Engineer: The target is small ribosomal subunit protein bS6 from a Nitrospinota bacterium: MPKYECVYIVEPEKTEDQVVQITNDLKAFVEKEGGTVEHIEQWGKKKNAYTIGKSRYGYYTLMHYTVTGPTVAKIERNLNLNESVLKFITVNHNPQTLLRPSSEVPSTYGNKEGGGGRY

The starting design is an 89-residue minibinder: SYEEDLAIFRILVKNLRKLLREKNPDPKKIKITINPMYQFGRELAESGENSEEFRELVREMEEILEKYDLLSNNKEMAKEILRIIDRNQ

This is the structural model for those sequences.
């Protein structure tokens, strides 16, 4: 099953207990859909980096989970329907560093080093 | 923290690469990814002790953003931004 990284942002009016509850509900949903939540980091309130800047802060949470590709769409729909969630981004969990050179040649599919080159 | 901001920046770069794998990526999705990449890049340039690489990156991103301002060619803008990210490492 593929691994994913998700960062989502909860509105700043929530308490920390409410933020934890939102995270627990999402974890339960992932597990209900047959996935595994492997890692959660609660980053707390952080300054939002949006140009429009309607809210100056939000609660940021990083979640790593393992699900099938179609299940990601269900998780994202769940986040879209949560009025407390301002934004989320889901990407594949890639053990390579994010600033990898563009010389990434797909020599063959699957010729990757697991967890290699890090910054 | 710096590590958290870097993790967010990394995830945004991954998302931009994902968008560019599409045949005709939605220009709006590209823009809403690049805007926070730039803002987190500025935070990294301002907060880290070894922030010179991010200062240079941000300067180059600003030039690219100005070049493509008001243009409906967000795909080419995104490609240029990814090139400078790849070169600066």
């Amino acid at each position: 099953m593929p691994k994913y990284e998700c960062v989502y942002i909860v509105e700043p009016e929530k308490t920390e207990d409410q933020v934890v509850q939102i995270t627990n509900d999402l974890k339960a949903f992932v597990e209900k859909e047959g996935g595994t939540v492997e890692h959660i980091e609660q980053w707390g309130k952080k300054k939002n980096a949006y140009t429009i800047g309607k809210s100056r802060y939000g609660y940021y949470t990083l979640m790593h989970y393992t699900v099938t590709g179609p299940t990601v769409a269900k998780i994202e729909r769940n986040l879209n329907l949560n009025e407390s969630v301002l934004k989320f981004i889901t990407v594949n969990h890639n053990p390579q560093t994010l600033l990898r050179p563009s010389s990434e040649v797909p020599s063959t599919y699957g010729n990757k080093e697991g967890g290699g080159g890090r910054y | 923290s710096y590590e958290e901001d870097l993790a967010i920046f990394r995830i945004l770069v991954k998302n931009l690469r994902k968008l560019l794998r599409e045949k005709n990526p939605d220009p709006k999705k590209i823009k809403i990814t690049i805007n926070p990449m730039y803002q987190f890049g500025r935070e990294l340039a301002e907060s880290g002790e070894n922030s010179e690489e991010f200062r240079e990156l941000v300067r180059e991103m600003e030039e690219i953003l100005e070049k493509y301002d008001l243009l409906s060619n967000n795909k080419e803008m995104a490609k240029e931004i990814l090139r400078i990210i790849d070169r600066n490492q």

How does it sit?

Analyst: The structures and binding effects here are computed, not measured, and may be mistaken. The binder's first helix lies across the target's strands, with Ile8 against target Trp43, Lys46 and Tyr60, and Ile11 against target Glu5, Ile89 and Val91. Binder Glu4 and Asp5 form salt bridges with target Lys46, as do binder Arg10 and Lys14 with target Glu5. The second helix reaches a target loop at Ala49 and Tyr50.

Engineer: That is our parent sequence until a mutant beats it. First come binder alanine 7 to arginine, isoleucine 8 to methionine and lysine 14 to leucine. Ala7 and Ile8 touch target Trp43, and Lys14 pairs with target Glu5. Is this bad news for binding?

Analyst: Yes, predicted binding suffers, and no reliable pose emerges. The lost salt bridge may matter in this parent, but the mutations can't be separated.

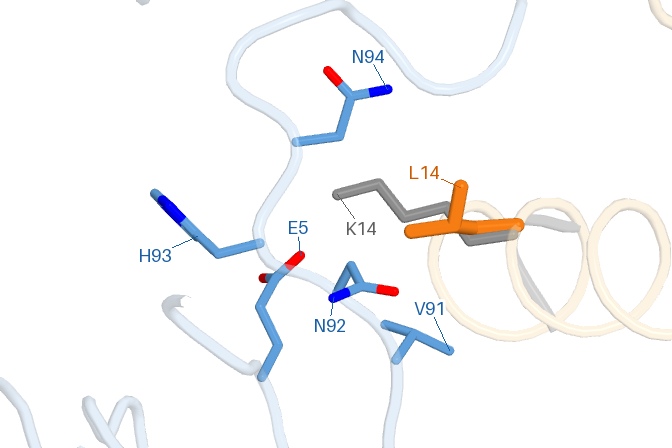
Lysine 14 to leucine on the parent pose near target Glu5 and Val91, with the old side chain gray, the new one orange and target residues blue. In every panel, a dashed line is a polar contact in that particular model; the text follows the consensus of the predictions, so the two can differ.

Engineer: Do glutamate 4 to proline and lysine 14 to leucine do anything to binding? Both remove salt bridges, to target Lys46 and Glu5 respectively.

Analyst: Yes, they are predicted to weaken it greatly. The binder's placement becomes uncertain, perhaps because two charge pairs go with nothing to compensate.

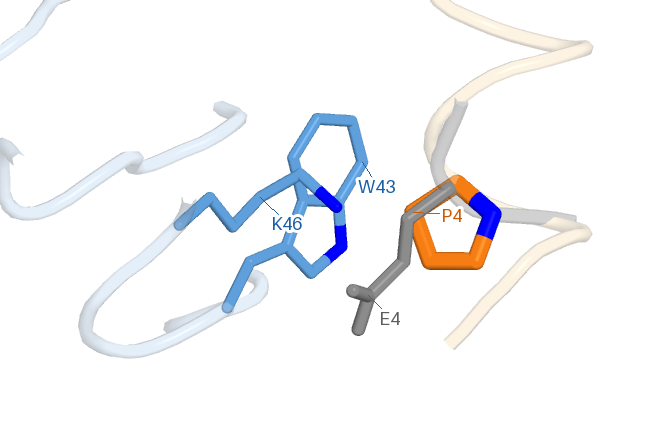
Glutamate 4 to proline on the parent pose, near target Trp43 and Lys46.

Engineer: Take isoleucine 8 to methionine, glutamate 49 to proline and asparagine 50 to tyrosine. Ile8 meets target Trp43 and Tyr60; the others are loop residues without steady contacts. True or false: this favors binding.

Analyst: False; it strongly disfavors predicted binding. With no dependable pose, contacts can't tell us whether the interface or the loop is responsible.

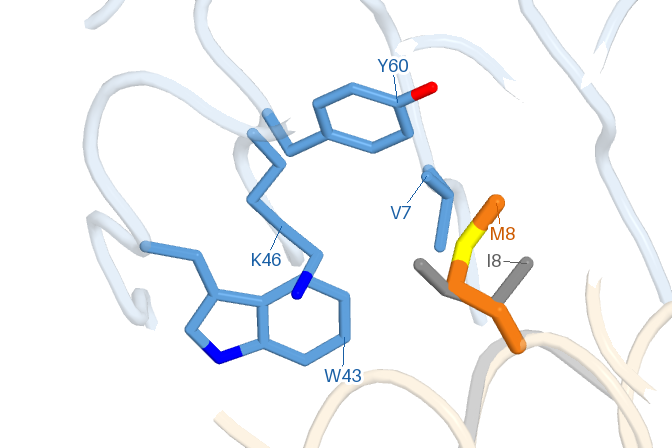
Isoleucine 8 to methionine on the parent pose, near target Trp43 and Tyr60.

Engineer: Next are glutamate 4 to alanine, asparagine 15 to glutamate, isoleucine 32 to valine and isoleucine 85 to tryptophan. In order, the originals contact target Lys46, Ile89, Lys87 and, faintly, Leu99. Favorable or unfavorable?

Analyst: Unfavorable in the prediction, with the docking unresolved. One possible cost is putting a charge against hydrophobic target Ile89.

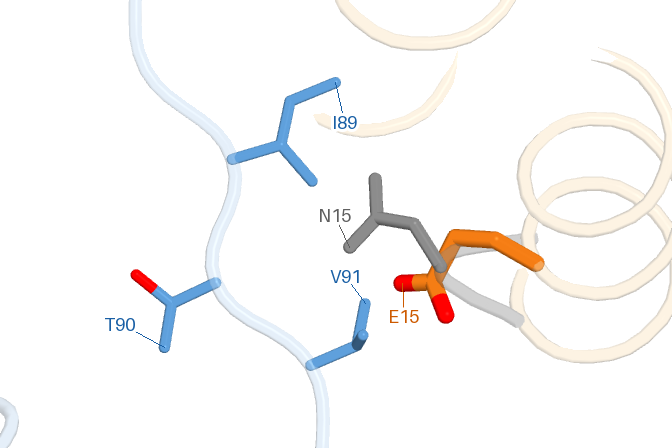
Asparagine 15 to glutamate on the parent pose, near target Ile89 and Thr90.

Engineer: Categorise glutamate 4 to aspartate, arginine 10 to tryptophan, isoleucine 11 to asparagine and phenylalanine 40 to tyrosine. Glu4 and Arg10 pair with target Lys46 and Glu5, Ile11 covers target Val91, and Phe40 meets target Tyr60.

Analyst: Strongly affinity-reducing, as modelled. No clear arrangement appears. I suspect polar asparagine suits the hydrophobic strand surface poorly, and tryptophan can't replace Arg10's charge.

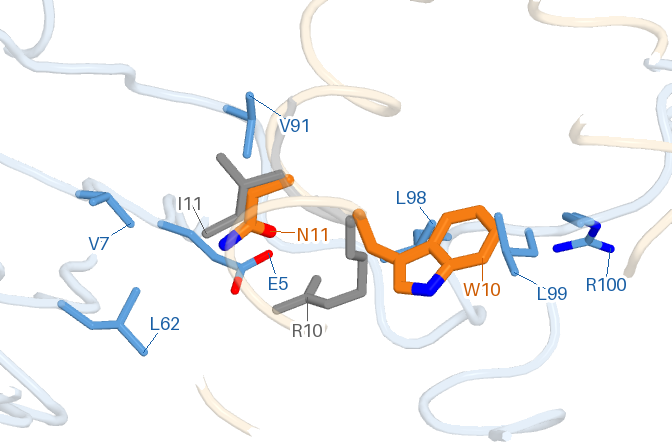
Isoleucine 11 to asparagine and arginine 10 to tryptophan on the parent pose, near target Glu5, Val91 and Leu98.

Engineer: Do valine 13 to serine, lysine 14 to glutamine, asparagine 35 to glutamine and glutamine 39 to histidine impair binding? Val13 has no steady partner, Lys14 pairs with target Glu5, Asn35 grazes target Thr51, and Gln39 rests on target Ala49.

Analyst: Yes, predicted binding is badly impaired, and the new contacts are unknown. Disturbing both contacting helices at once may be too much.

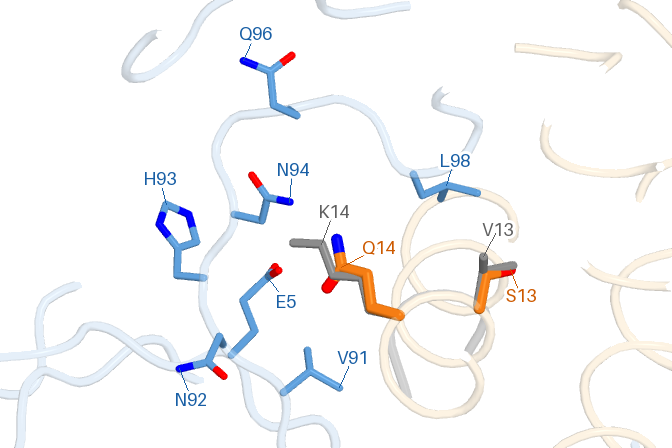
Lysine 14 to glutamine and valine 13 to serine on the parent pose, near target Glu5 and Leu98.

Engineer: Now glutamate 4 to leucine, leucine 6 to valine, isoleucine 32 to valine and aspartate 86 to serine. Glu4 pairs with target Lys46, Ile32's backbone bonds to target Lys87, and Leu6 and Asp86 brush target Leu98 and Pro101. Bad news?

Analyst: Yes, computed binding suffers heavily, with no trustworthy pose. A salt bridge goes, and beta-branched valine at position 6 may destabilize the helix.

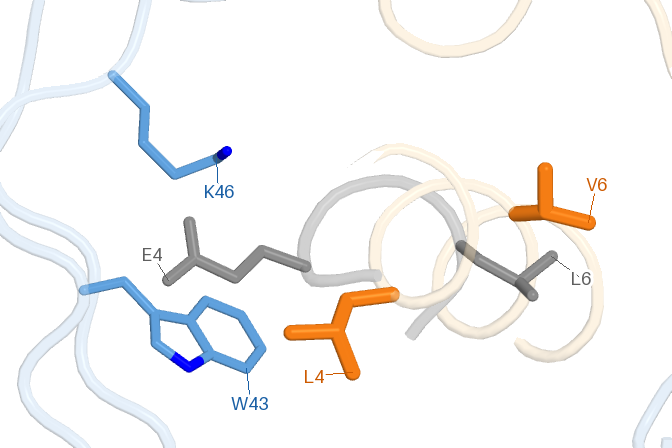
Glutamate 4 to leucine and leucine 6 to valine on the parent pose, with target Trp43 and Lys46.

Engineer: Does anything happen with glutamate 4 to aspartate, leucine 6 to phenylalanine and arginine 10 to lysine? Glu4 and Arg10 bridge to target Lys46 and Glu5, while Leu6 skims target Leu98.

Analyst: Yes, expected binding weakens sharply, and the binder has no settled position. The charges are preserved, so side-chain reach or phenylalanine's bulk may be the issue.

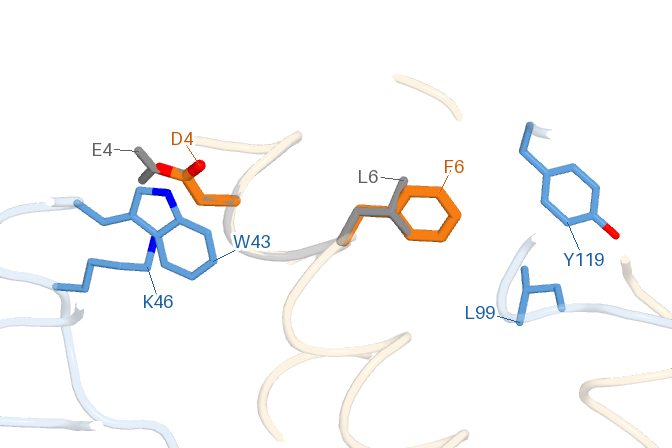
Glutamate 4 to aspartate and leucine 6 to phenylalanine on the parent pose, with target Trp43, Lys46 and Leu99.

Engineer: Consider isoleucine 11 to threonine, isoleucine 85 to valine and aspartate 86 to glutamate. Ile11 covers target Ile89 and Val91; the others, in the fourth helix, graze target Leu99 and Pro101. True or false: binding benefits.

Analyst: False; predicted binding falls. There is no firm pose to inspect, but smaller, more polar threonine probably covers that patch less well.

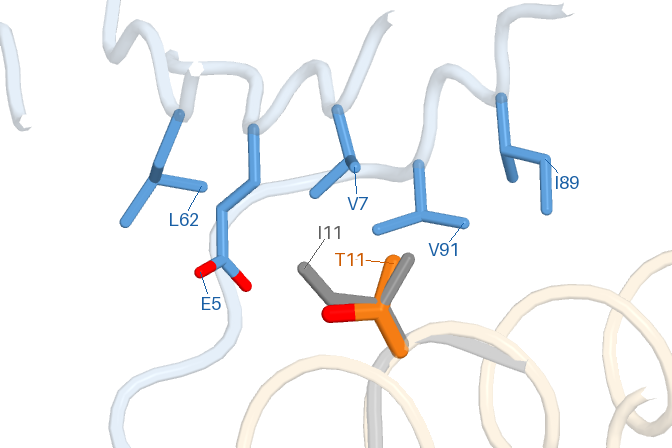
Isoleucine 11 to threonine on the parent pose, near target Val7, Ile89 and Val91.

Engineer: Are isoleucine 8 to methionine, proline 36 to methionine and glutamate 49 to proline favorable or unfavorable? Ile8 touches target Trp43, Lys46 and Tyr60, Pro36 touches target Tyr50, and Glu49 has no steady partner.

Analyst: Strongly favorable in the prediction, so this becomes the parent sequence. The pose shifts: Met8 lies against target Val7, Trp43 and Tyr60, Met36 reaches target Ile52, and Pro49 stays off the interface. Binder Gln39 gains hydrogen bonds to the target backbone at Lys47 and Ala49. Removing a helical proline may let the second helix settle against that loop. Met8 and Pro49 also occurred in a losing mutant, which points toward Met36, but that mutant altered binder position 50 too, so the credit is uncertain.

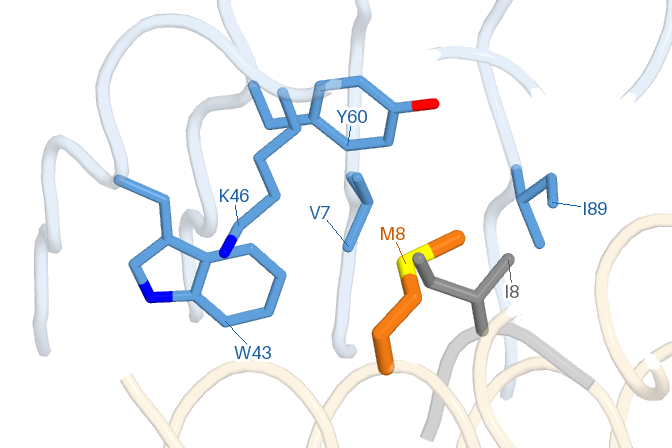
Isoleucine 8 to methionine, with target Val7, Trp43 and Tyr60.

Engineer: On that parent, categorise glutamate 4 to isoleucine and leucine 12 to glutamine. Glu4 contacts target Trp43 and Lys46; Leu12 only brushes target Ile89.

Analyst: Strongly affinity-reducing, as computed, with no convincing placement. The uncompensated loss of a salt bridge may hurt, as may polarity at position 12.

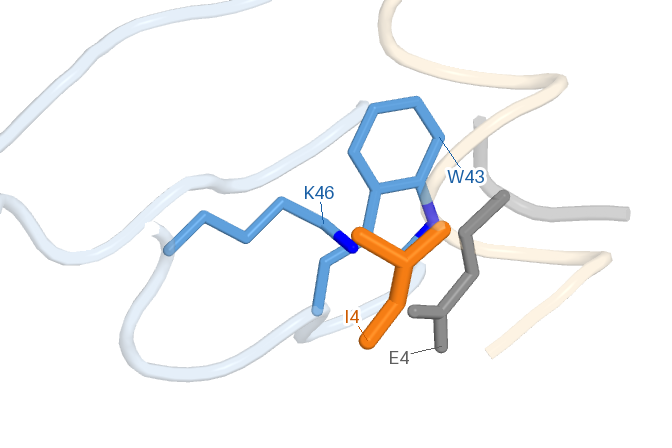
Glutamate 4 to isoleucine on the parent pose, near target Trp43 and Lys46.

Engineer: Do glutamate 4 to arginine and arginine 21 to lysine impair binding? Glu4 pairs with target Lys46, and Arg21 grazes target Gln96.

Analyst: Yes, predicted binding is impaired. The binder adopts a different pose, with Arg4 bridging to target Glu41 and Lys21 brushing target Tyr119. Reversing the charge beside target Lys46 may push it into a poorer fit despite the new salt bridge.

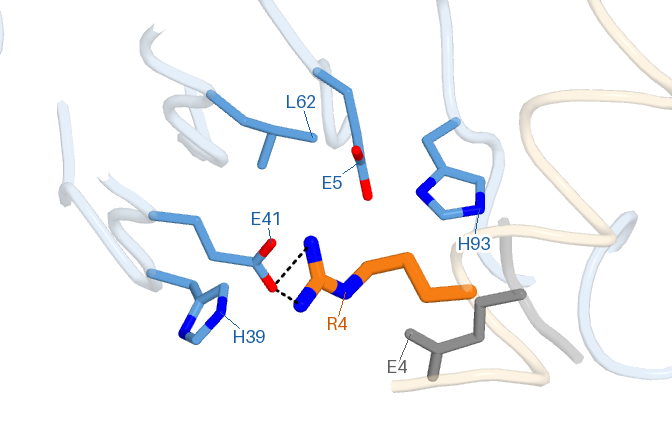
Glutamate 4 to arginine near target His39 and Glu41, with the old binder overlaid on the new pose.

Engineer: Are glutamate 4 to proline, alanine 7 to arginine and lysine 14 to leucine bad news? Glu4 and Ala7 touch target Trp43, with Glu4 also bridging to target Lys46. Lys14 holds target Glu5 and the backbone of target Asn92 and His93.

Analyst: Yes, modelled binding suffers greatly, and the pose is undetermined. This parent seemingly can't spare those polar links without support elsewhere.

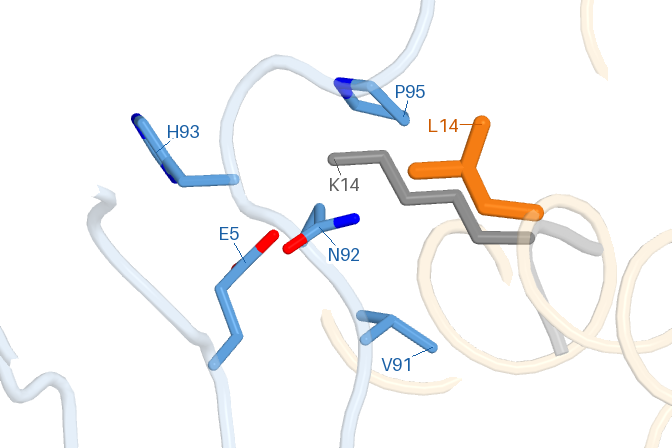
Lysine 14 to leucine on the parent pose, near target Glu5, Asn92 and His93.

Engineer: Next, lysine 14 to asparagine, asparagine 35 to aspartate, methionine 36 to phenylalanine and phenylalanine 40 to aspartate. Lys14 has those same links, Met36 meets target Ile52, and Asn35 and Phe40 skim target Ala49 and Tyr60. Any effect?

Analyst: Yes, predicted binding is much weaker, with no assured docking. Two new acids and a rigid ring may spoil the second helix's fit, though losing Lys14 could contribute.

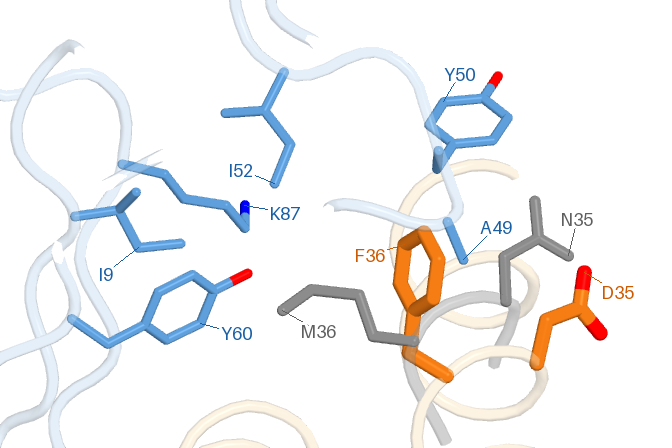
Methionine 36 to phenylalanine and asparagine 35 to aspartate on the parent pose, near target Ala49, Tyr50 and Ile52.

Engineer: True or false: isoleucine 32 to asparagine with asparagine 50 to tyrosine favors binding. Ile32 lies against target Tyr50 and Lys87; binder Asn50 has no steady contact.

Analyst: True, by the prediction, and both join the parent sequence. In a shifted pose, Asn32 hydrogen-bonds to target Tyr50 and rests against it and target Tyr119. The binder's own Tyr50 makes no lasting contact. An amide plausibly suits this partly polar edge, although an indirect effect from the loop mutation remains possible.

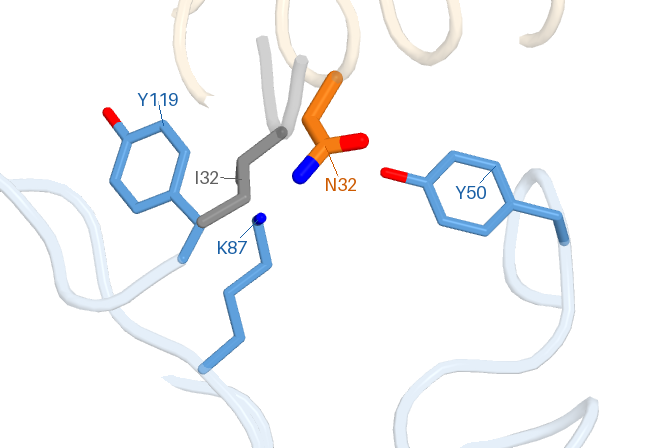
Isoleucine 32 to asparagine near target Tyr50, Lys87 and Tyr119, with the old binder overlaid on the new pose.

Engineer: Take glutamate 4 to proline, lysine 14 to leucine, lysine 29 to glutamate and asparagine 35 to leucine. Glu4 and Lys14 pair with target Lys46 and Glu5, Lys29 touches target Tyr119, and Asn35 grazes target Ala49. Favorable or unfavorable?

Analyst: Favorable, as computed, and all four carry forward. The pose shifts, with Pro4 on target Trp43 and Leu14 on target Val91 and Asn94. Glu29 forms a salt bridge with target Lys87, and Leu35 brushes target Ala49 and Tyr50. Proline is often tolerated in a helix's first turn, and leucine suits a valine neighbor. Yet those two mutations alone greatly hurt the starting design's predicted binding, so the new bridge or the remodelled second helix may be what makes them affordable.

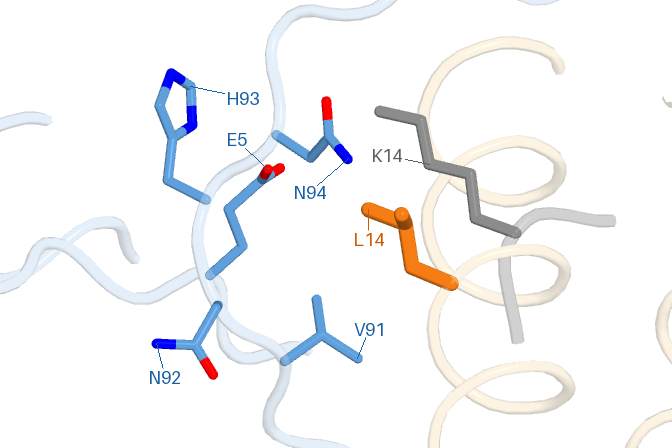
Lysine 14 to leucine, with target Glu5, Val91 and Asn94.

Engineer: Categorise lysine 18 to arginine and methionine 36 to arginine. Lys18 bonds to the backbone of target Thr90, and Met36 now rests on target Ala49 and Tyr50.

Analyst: Predicted to be strongly affinity-reducing, without a credible pose. A charge probably fits badly in methionine's nonpolar niche, though Arg18 may share the blame.

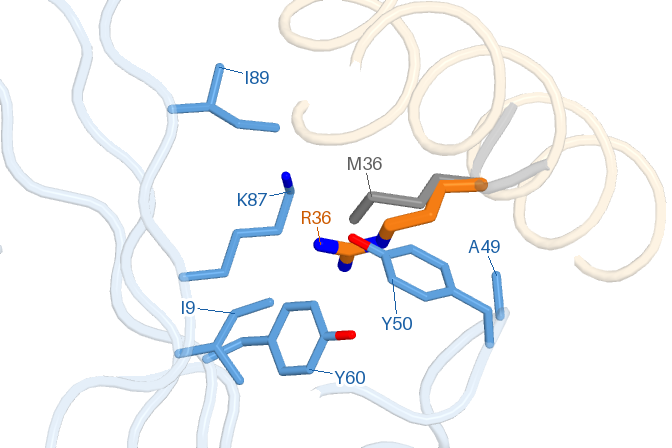
Methionine 36 to arginine on the parent pose, near target Ala49, Tyr50 and Lys87.

Engineer: Do isoleucine 11 to proline, leucine 12 to phenylalanine and leucine 35 to alanine impair binding? Ile11 covers target Glu5, Val7 and Val91; the leucines lightly touch target Ile89 and the target's Ala49 loop.

Analyst: Yes, modelled binding is severely impaired, and the contacts can't be established. Proline in mid-helix likely distorts the backbone while removing a central hydrophobic contact.

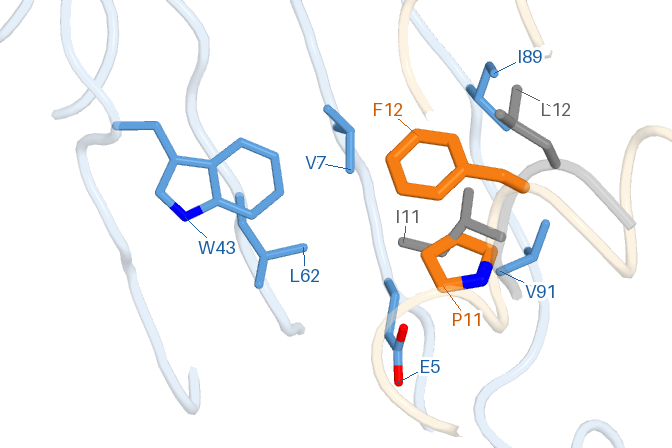
Isoleucine 11 to proline and leucine 12 to phenylalanine, with target Val7, Ile89 and Val91.

Engineer: Are alanine 7 to arginine and glutamine 39 to glutamate bad news? Ala7 touches target Trp43, and Gln39 bonds to the target backbone at Lys47 and Ala49.

Analyst: No, predicted binding is about the same, so the parent sequence stays. With a shift in pose, Arg7 bridges to target Glu41 and lies against target Trp43 and Leu62. Glu39 still touches target Ala49 but, lacking an amide donor, loses the hydrogen bonds. A gain and a loss may cancel.

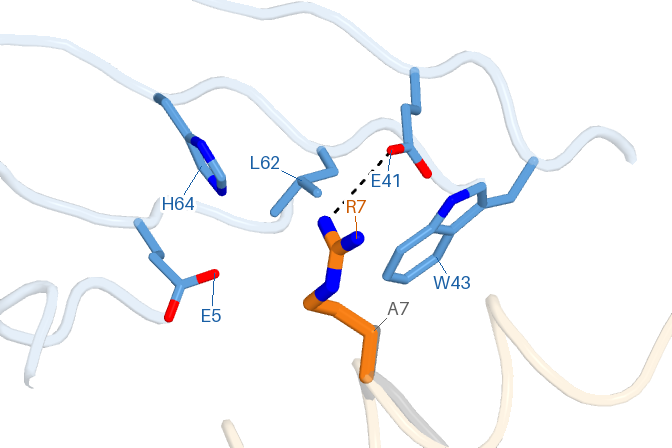
Alanine 7 to arginine near target Glu41, Trp43 and Leu62, with the old binder overlaid on the new pose.

Engineer: Which design comes out best?

Analyst: The one carrying Pro4, Met8, Leu14, Glu29, Asn32, Leu35, Met36, Pro49 and Tyr50. It is predicted to bind far better than the start, with a confidently modelled interface: SYEPDLAMFRILVLNLRKLLREKNPDPKEIKNTILMMYQFGRELAESGPYSEEFRELVREMEEILEKYDLLSNNKEMAKEILRIIDRNQ

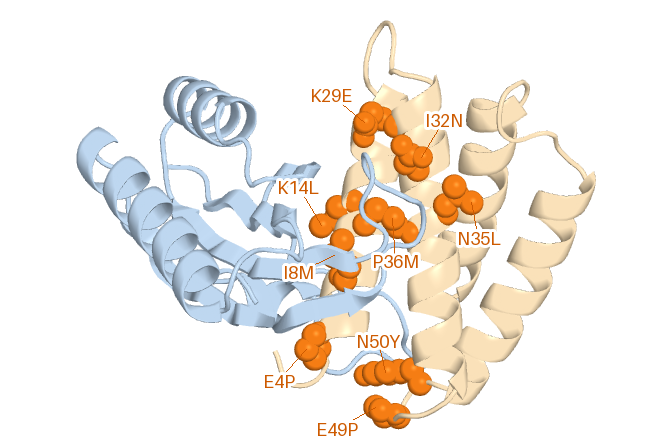
The final complex, with the target pale blue, the binder pale orange and side chains that differ from the start as orange spheres.

Engineer: What does this target want from a binder?

Analyst: The predictions favor a nonpolar face on the first helix: Pro4, Ala7 and Met8 around target Trp43, with Met8, Ile11 and Leu14 covering target Val7 and Val91. Polar links flank it, from Asp5 to target Lys46 and from Arg10 and Lys18 to the target backbone. Binder Phe9, Val13 and Phe54 cover the target loop at Leu98 and Leu99.

On the second helix, they favor an acid at 29 for target Lys87, a small amide at 32 and flexible, nonpolar methionine at 36 beside target Tyr50, and a hydrogen-bond donor at 39.

They disfavor mutants with polar residues or proline at 11, arginine or phenylalanine at 36, or salt bridges removed without support elsewhere. Because every mutant combines mutations, these preferences are inferences, and they can depend on the rest of the binder.